Single-residue edits to an antibody Fv against clostridial Prp

The target was the ribosomal processing cysteine protease Prp from Clostridia: MHFIIWSDDQGRIRGFELSGHAGYADSGQDIVCAGVSALSIAACNGLEYFLSVAPKVQETDEHLTCELVGIPELELEKAQWILQTMTLGIEQIHSTYSQDYIFIDRRRWTPC

The starting design was an antibody Fv: VH: QVQLQESGAGLVKPSETLSLTCGVAGGSMGGAFWSWIRQPPGKGLEWIGEIKTSGRTNYNPSLKSRVTISVDTSKSQFSLKLSSVTAADTAVYYCARRPGLVTRRRRTEYWGQGTLVTVSS VL: DIQMTQSPSILSASVGDRVTITCRASQSINIYLAWYQQKPGKAPTLVIYDASNLQSGVPSRFSGTESGTEFTLTISSLQPDDFATYYCQQRYYKVLTFGQGTKLEIK

A model of the two together, with the target as the first chain:
């Protein structure tokens, strides 16, 4: 399972991407995949719930992307509370169960 | 499979309050937006508003001063009140379930069959 | 407020025709546009969500595309069951708005 976080020059999370294989290899990998997926989905739905505009989200069976596009500057801090909490949970899963089940990657977000 | 059914008075006098209830069967109410939409005879669809089980609402600004949407999860129901009605509020009223942005696999929407409410003396 | 403008208001076509219905947003709505089909006396049914994704159970002759603020519903080979009124709806802002509708009639 691969988790990518895009941050701007100020360290604010502007988007994330989750990819991985559908299917259950073993019980350890299943639990980790379920936890990361739940945190990612909750973050997307929380952004939709609390922000004035929807985040840009694309979802397939194997892939989830979420990007803050057109969000008012006033709401960027609210979005960080949601996204930083998601990231904290994923990092705790990564450190607790096995680094081999999740690859966490951090990249620079650039306006398209 | 979720089923929705509108109920309430089909005739309302001008200046009074239109009141409808949507009964929800075959599923829980969490994780979705519960919506009211109306359609005047021969005209287009107008979104009235929506509610989540947390109680948070969003309303059409043109109706906001007259609209209250509420939810009762213990009865699996949500309701619409529209105050100070006029003939312009005559319409078929629909309740609907709209899934959230991320649903994993399926984005199934469910609509009631609609109920005509006539505002007349 | 976001205005959703559909064109044409009425479209006459024959079975087998390729038809196109357009919906224009007054400002950016990202990809968050839905297409609904409504037959007389019935509730609307979802056809397309997120501009281009077919709803489960919708025939593959239906497709949606997006370019900027212009959204298009296409029926590649019109069937008798497709004569209905079509509405677009934006879901990007918390206040959802419908287009005024396009009536697709048999020629």
């Amino acid at each position: 399972m691969h988790f990518i976080i895009w941050s701007d020059d100020q360290g604010r999370i502007r988007g994330f991407e989750l990819s991985g294989h559908a299917g259950y290899a073993d019980s350890g990998q299943d639990i980790v995949c379920a936890g990361v997926s739940a945190l990612s989905i909750a973050a997307c739905n929380g952004l939709e719930y609390f922000l004035s505009v929807a985040p840009k989200v694309q979802e397939t069976d194997e892939h989830l992307t979420c990007e803050l596009v057109g969000i008012p500057e006033l709401e960027l801090e609210k979005a960080q509370w949601i996204l930083q909490t998601m990231t904290l949970g994923i990092e705790q899963i990564h450190s607790t169960y096995s680094q081999d089940y999740i690859f966490i990657d951090r990249r620079r977000w650039t306006p398209c | 499979q979720v089923q929705l059914q509108e109920s309430g008075a089909g005739l309302v006098k001008p200046s009074e309050t239109l009141s409808l209830t949507c009964g929800v069967a075959g599923g829980s109410m969490g994780g979705a937006f519960w919506s009211w939409i109306r359609q005047p005879p021969g005209k287009g669809l107008e979104w009235i508003g929506e509610i989540k089980t947390s109680g948070r609402t969003n309303y059409n600004p043109s109706l906001k001063s007259r609209v209250t949407i509420s939810v009762d999860t213990s009865k699996s129901q949500f309701s619409l009140k529209l105050s100070s009605v006029t003939a312009a509020d005559t319409a078929v009223y629909y309740c609907a379930r709209r899934p959230g942005l991320v649903t994993r696999r399926r984005r199934t929407e469910y609509w009631g069959q609609g109920t005509l409410v006539t505002v007349s003396s | 407020d976001i205005q959703m403008t559909q064109s044409p208001s009425i479209l006459s076509a024959s079975v087998g025709d390729r038809v196109t219905i357009t919906c224009r947003a007054s400002q950016s709505i990202n990809i968050y546009l839905a297409w609904y089909q409504q037959k007389p006396g019935k509730a609307p049914t979802l056809v397309i969500y997120d501009a281009s994704n077919l709803q489960s159970g919708v025939p593959s002759r239906f497709s949606g595309t997006e370019s900027g603020t212009e959204f298009t519903l296409t029926i590649s080979s019109l069937q008798p069951d497709d004569f209905a009124t079509y509405y677009c709806q934006q879901r990007y802002y918390k206040v959802l708005t419908f287009g005024q509708g396009t009536k697709l009639e048999i020629k």

Every structure here was a computer model, and every binding outcome was predicted from such models rather than measured. Binder residues carry the prefix H: (heavy chain) or L: (light chain), and target residues carry none. Numbering is sequential along each chain and follows no antibody scheme.

The site comprised a helical stretch bearing I41, C44, N45, E48, Y49 and F50, the loop from L51 to P55, and the strand after it. In the starting design, H:K52, H:S54 and H:R56 of CDR-H2 surrounded Y49, and H:F33 rested against E48. In CDR-H3, H:R98 formed a salt bridge with E48, while H:L101, H:V102 and H:R104 lay along the helix. The light chain covered the loop and strand. Each candidate made one edit to the parent, the best design up to that point.

The first candidate carried H:K52Y in CDR-H2, and computed binding went up. Both lysine and tyrosine packed against Y49, so the partner stayed the same. An aromatic ring probably offered Y49 a broader, more rigid surface than the flexible, charged lysine had. This candidate became the parent.

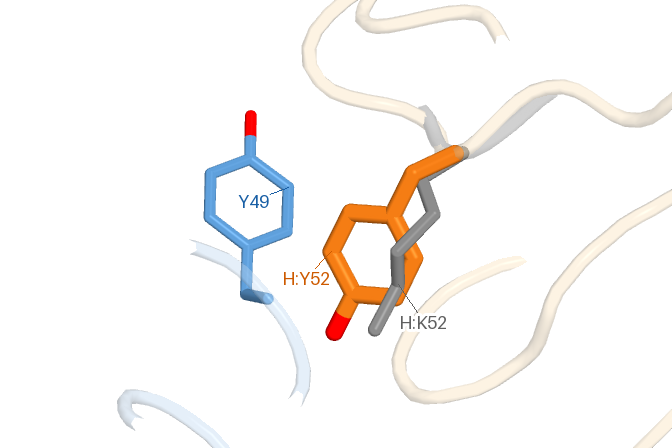
H:K52Y beside Y49, with the old side chain in gray, the new one in orange and the target in blue. Each close-up shows one of several predicted models, with close polar atoms joined by dashes; some don't hold up in repeat predictions, and the text doesn't count them.

With H:F33Y in CDR-H1, computed binding rose, and the edit was kept. Phenylalanine had touched only E48, whereas tyrosine also reached Y49. Elsewhere, L:K94 gained a backbone-to-backbone hydrogen bond with S52. The added hydroxyl may have extended the ring's reach over this partly polar patch.

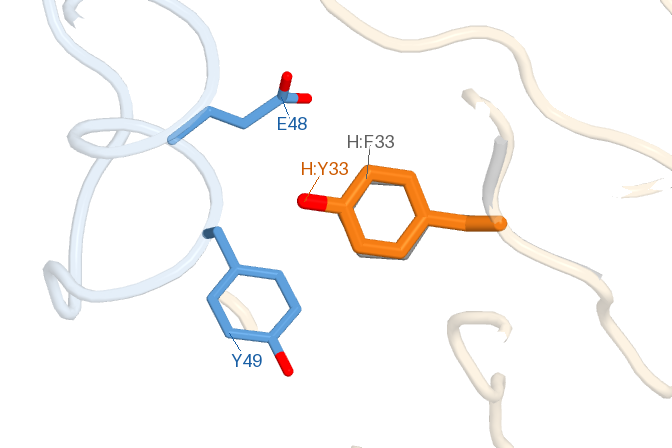
H:F33Y with target residues E48 and Y49.

The edit H:Y52K restored the original lysine, and computed binding went down. Lysine still lay against Y49, but nearby H:R56 lost its hydrogen bond to the Y49 backbone. This suggested that the ring also helped to position its neighbors. The parent retained tyrosine.

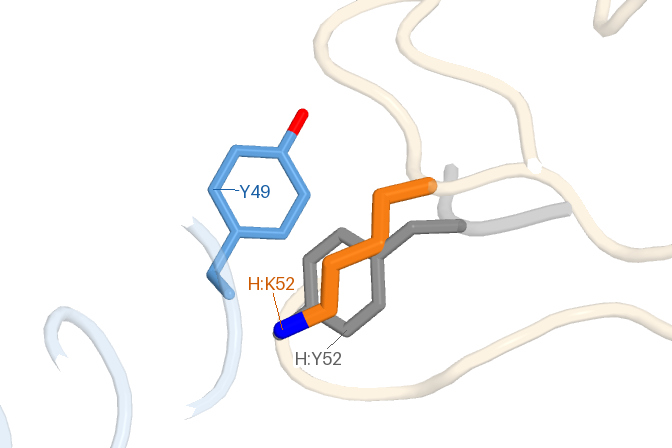
H:Y52K with target residue Y49.

Computed binding fell sharply with H:R98T in CDR-H3. Arginine had paired with the carboxylate of E48, while the short, neutral threonine made no lasting contact with the target. The backbone bond between L:K94 and S52 also disappeared, although L:Y32 gained contact with K56. Loss of the salt bridge was the likeliest cause, and the edit was discarded.

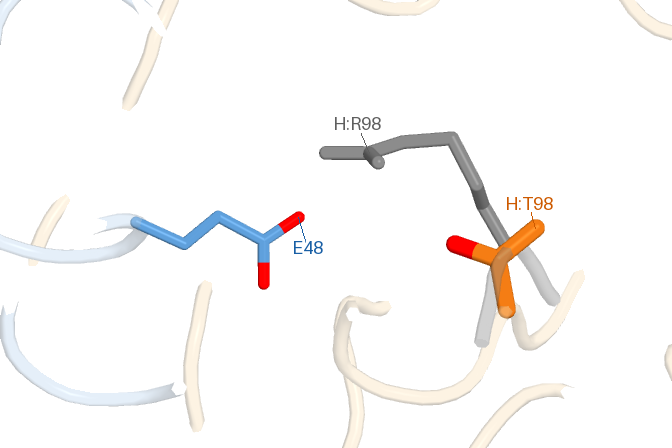
H:R98T with target residue E48.

In CDR-L3, L:Y92L lowered computed binding and was not kept. Leucine preserved the packing against V53 and A54 and the backbone bond with A54. It lacked tyrosine's hydrogen bond to the V69 backbone, and L:Y32 lost contact with A54. The branched side chain may have fitted less well beside the target loop, though the contacts did not single out a cause.

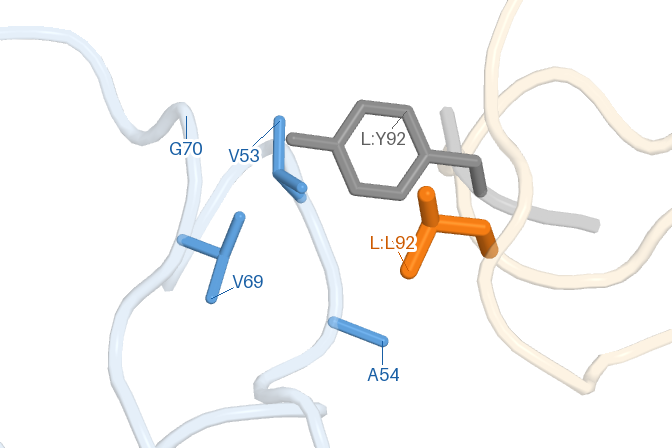
L:Y92L with target residues V53, A54, V69 and G70.

The CDR-H3 edit H:E109D left computed binding about the same. Neither acid made steady contact with the target, so shortening the side chain while keeping its charge presumably mattered little. The parent was unchanged.

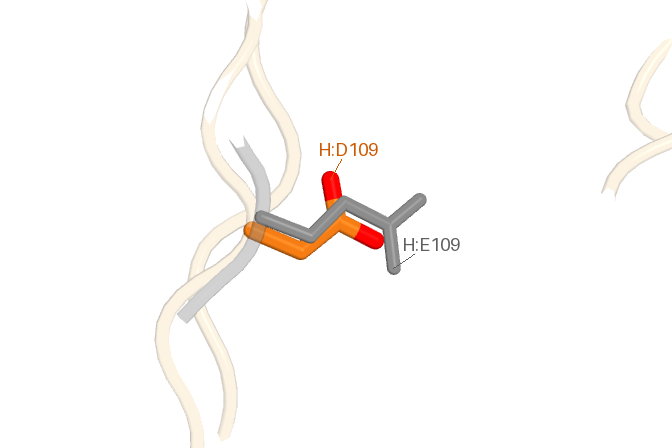
H:E109D, with no target residue near enough to be drawn.

When H:L101Y was made in CDR-H3, computed binding went down. Leucine had sat against E48 and P55, with a backbone hydrogen bond to E48. Tyrosine instead spread over I41, C44, N45, E48 and V57, and its backbone bonded to N45. Its neighbor H:V102 lost both its packing with I41 and C44 and its own bond to N45, while L:N30 and L:Y32 gained contact with K56. The larger ring appeared to take over the valine's site at the expense of the earlier fit. Leucine stayed.

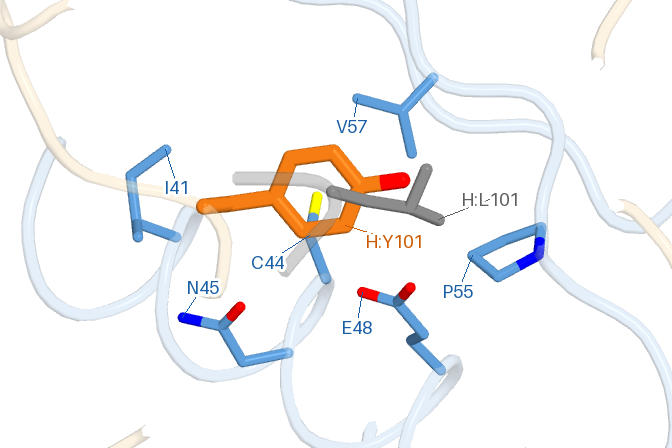
H:L101Y, with the old binder overlaid on the new pose, beside I41, C44, N45, E48, P55 and V57.

For L:Y92M, computed binding held roughly level, and the parent stood. Methionine kept the V53 contact and the backbone bond with A54, but gave up the A54 packing and the bond to V69. Elsewhere, L:N30 met K56, and H:R56 came near the like-charged K78. Since methionine and leucine both lacked the V69 bond, its loss alone could not explain the drop with leucine. An unbranched, flexible side chain may simply have been easier to accommodate.

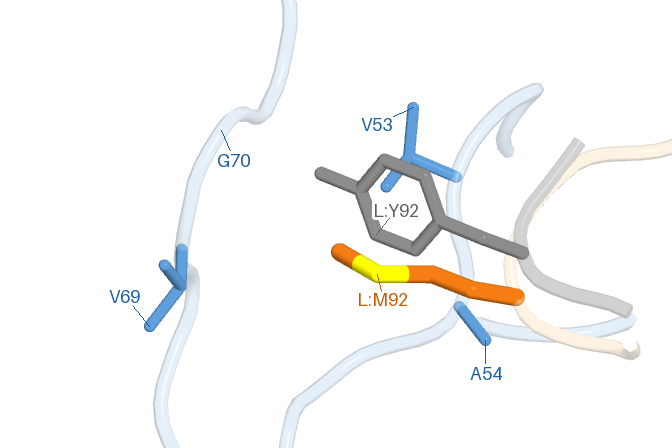
L:Y92M with target residues V53, A54, V69 and G70.

The candidate with H:R104S in CDR-H3 showed lower computed binding. In this parent, arginine lay against I41 and formed a salt bridge with E59. Serine held neither contact, probably because it was too small to reach the target surface. Added packing of L:N30 and L:Y32 against K56 did not compensate, and the edit was dropped.

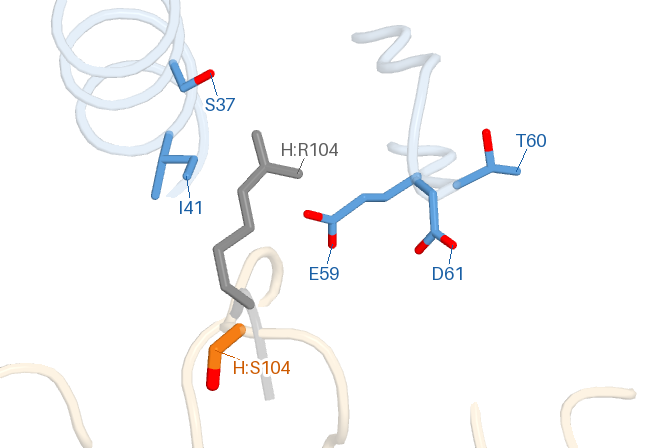
H:R104S with target residues S37, I41, E59, T60 and D61.

With H:G100L in CDR-H3, computed binding went up by a large margin. Glycine had only grazed E48, whereas leucine packed against N45. The new side chain plausibly filled empty space beside the helix, and replacing glycine may also have made the loop less mobile. This candidate became the parent.

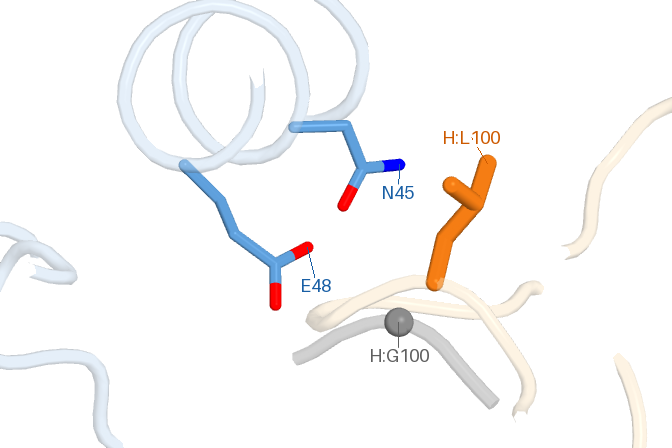
H:G100L with target residues N45 and E48.

At the same position, H:L100P produced little change in computed binding. Proline rested against N45 as leucine had. The similar results suggested that a nonpolar side chain in place of glycine mattered more than its exact shape. The parent kept leucine.

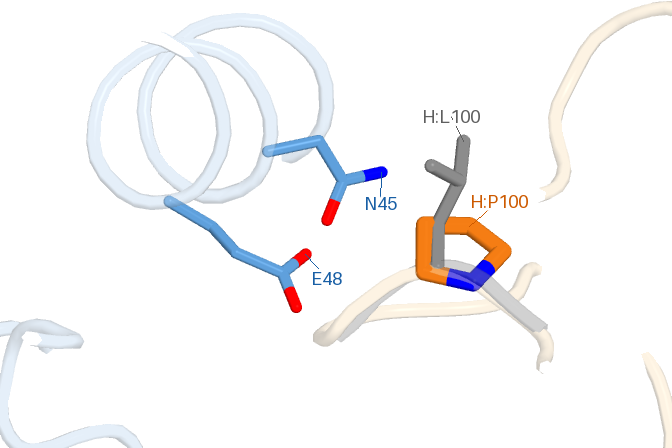
H:L100P with target residues N45 and E48.

Computed binding went down with H:R98S. Serine lost the salt bridge to E48 and, like threonine earlier, found no stable contact in its place. Both results pointed to a need for a long, positively charged side chain here, and arginine was retained.

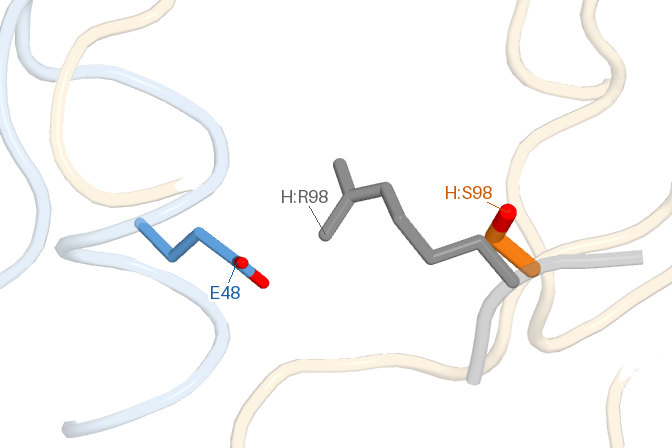
H:R98S with target residue E48.

The edit H:L101F reduced computed binding and was set aside. Phenylalanine kept leucine's packing with E48, P55 and V57 and added A54. Its backbone still bonded to N45, but no longer to E48. Although H:Y33 gained a hydrogen bond to E48, the H:R98 salt bridge was lost, along with the contact of L:Y32 with P55 and the bond from L:Y92 to V69. As with tyrosine, an aromatic ring here seemed to gain contacts by disturbing those of other binder residues.

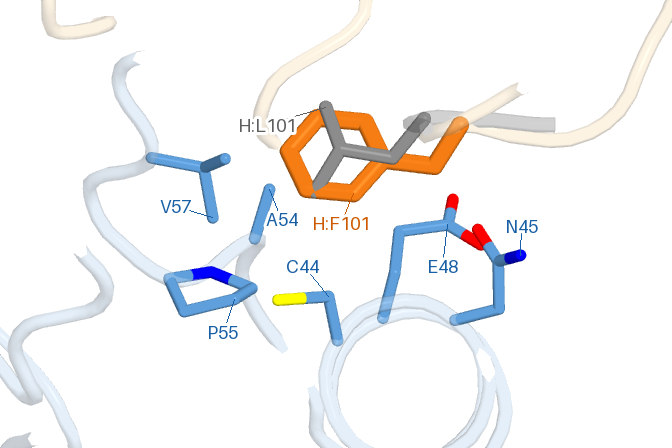
H:L101F with target residues C44, N45, E48, A54, P55 and V57.

After H:R104I, computed binding was essentially unchanged, and the parent remained. Arginine in this parent leaned on A38 and had no salt bridge to E59, while isoleucine only brushed I41. There may therefore have been less to lose than when serine was tried, or isoleucine's greater bulk may have helped. Because the parents differed, these explanations could not be separated.

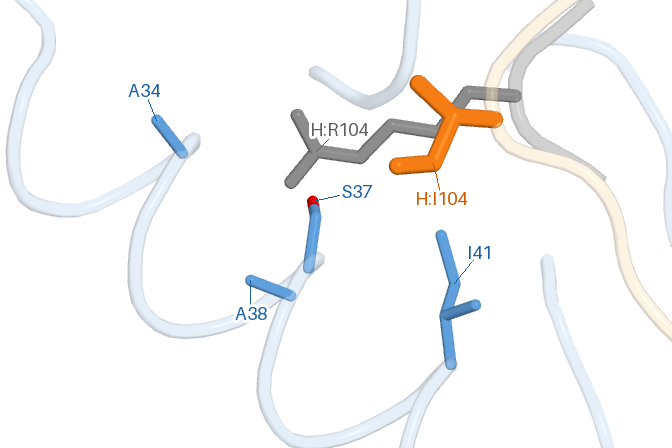
H:R104I with target residues A34, S37, A38 and I41.

In CDR-L1, L:Y32T left computed binding near that of the parent and was not adopted. Tyrosine had covered A54, P55 and K56 and hydrogen-bonded to the backbones of P55 and V57, whereas threonine scarcely reached A54. L:K94 also lost its backbone bond with S52. New packing of L:N30 on V69 and L:I31 on K56 may have compensated, but the contacts did not fully explain the tolerance.

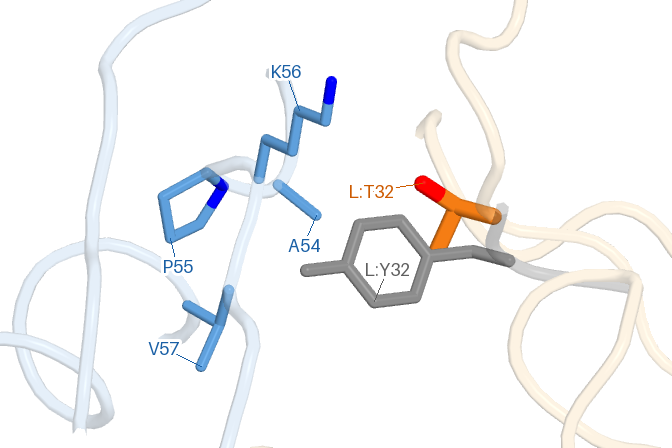
L:Y32T with target residues A54, P55, K56 and V57.

The best design overall combined H:K52Y, H:F33Y and H:G100L. Its computed binding was far above that of the start, and its interface was predicted with confidence.

Its sequence was: VH: QVQLQESGAGLVKPSETLSLTCGVAGGSMGGAYWSWIRQPPGKGLEWIGEIYTSGRTNYNPSLKSRVTISVDTSKSQFSLKLSSVTAADTAVYYCARRPLLVTRRRRTEYWGQGTLVTVSS VL: DIQMTQSPSILSASVGDRVTITCRASQSINIYLAWYQQKPGKAPTLVIYDASNLQSGVPSRFSGTESGTEFTLTISSLQPDDFATYYCQQRYYKVLTFGQGTKLEIK

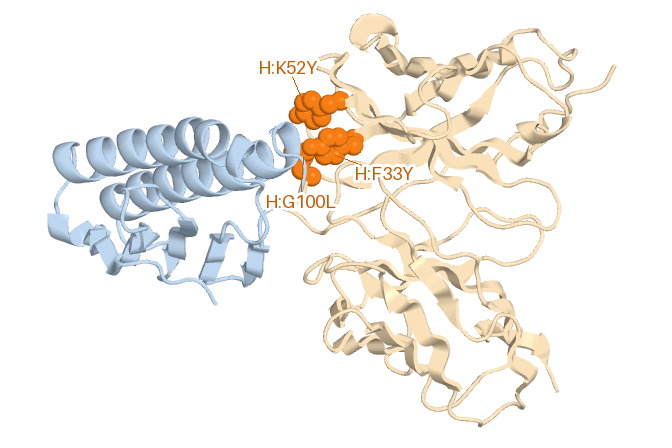
The final complex, with the target in pale blue, the binder in pale orange and the side chains that differ from the start as orange spheres.

For this target, the predictions favored close heavy-chain coverage of N45, E48 and Y49. That meant tyrosines at H:33 and H:52 against Y49, arginine at H:98 to pair with E48, and leucine or proline at H:100 against N45. Leucine was preferred at H:101, where it left H:V102 in place on I41 and C44. The light chain held the adjoining loop largely through packing and hydrogen bonds to the target backbone, and it accepted tyrosine or methionine at L:92 and tyrosine or threonine at L:32. Arginine or isoleucine served at H:104. The predictions disfavored lysine at H:52, short polar residues at H:98, glycine at H:100, aromatic rings at H:101, serine at H:104 and leucine at L:92.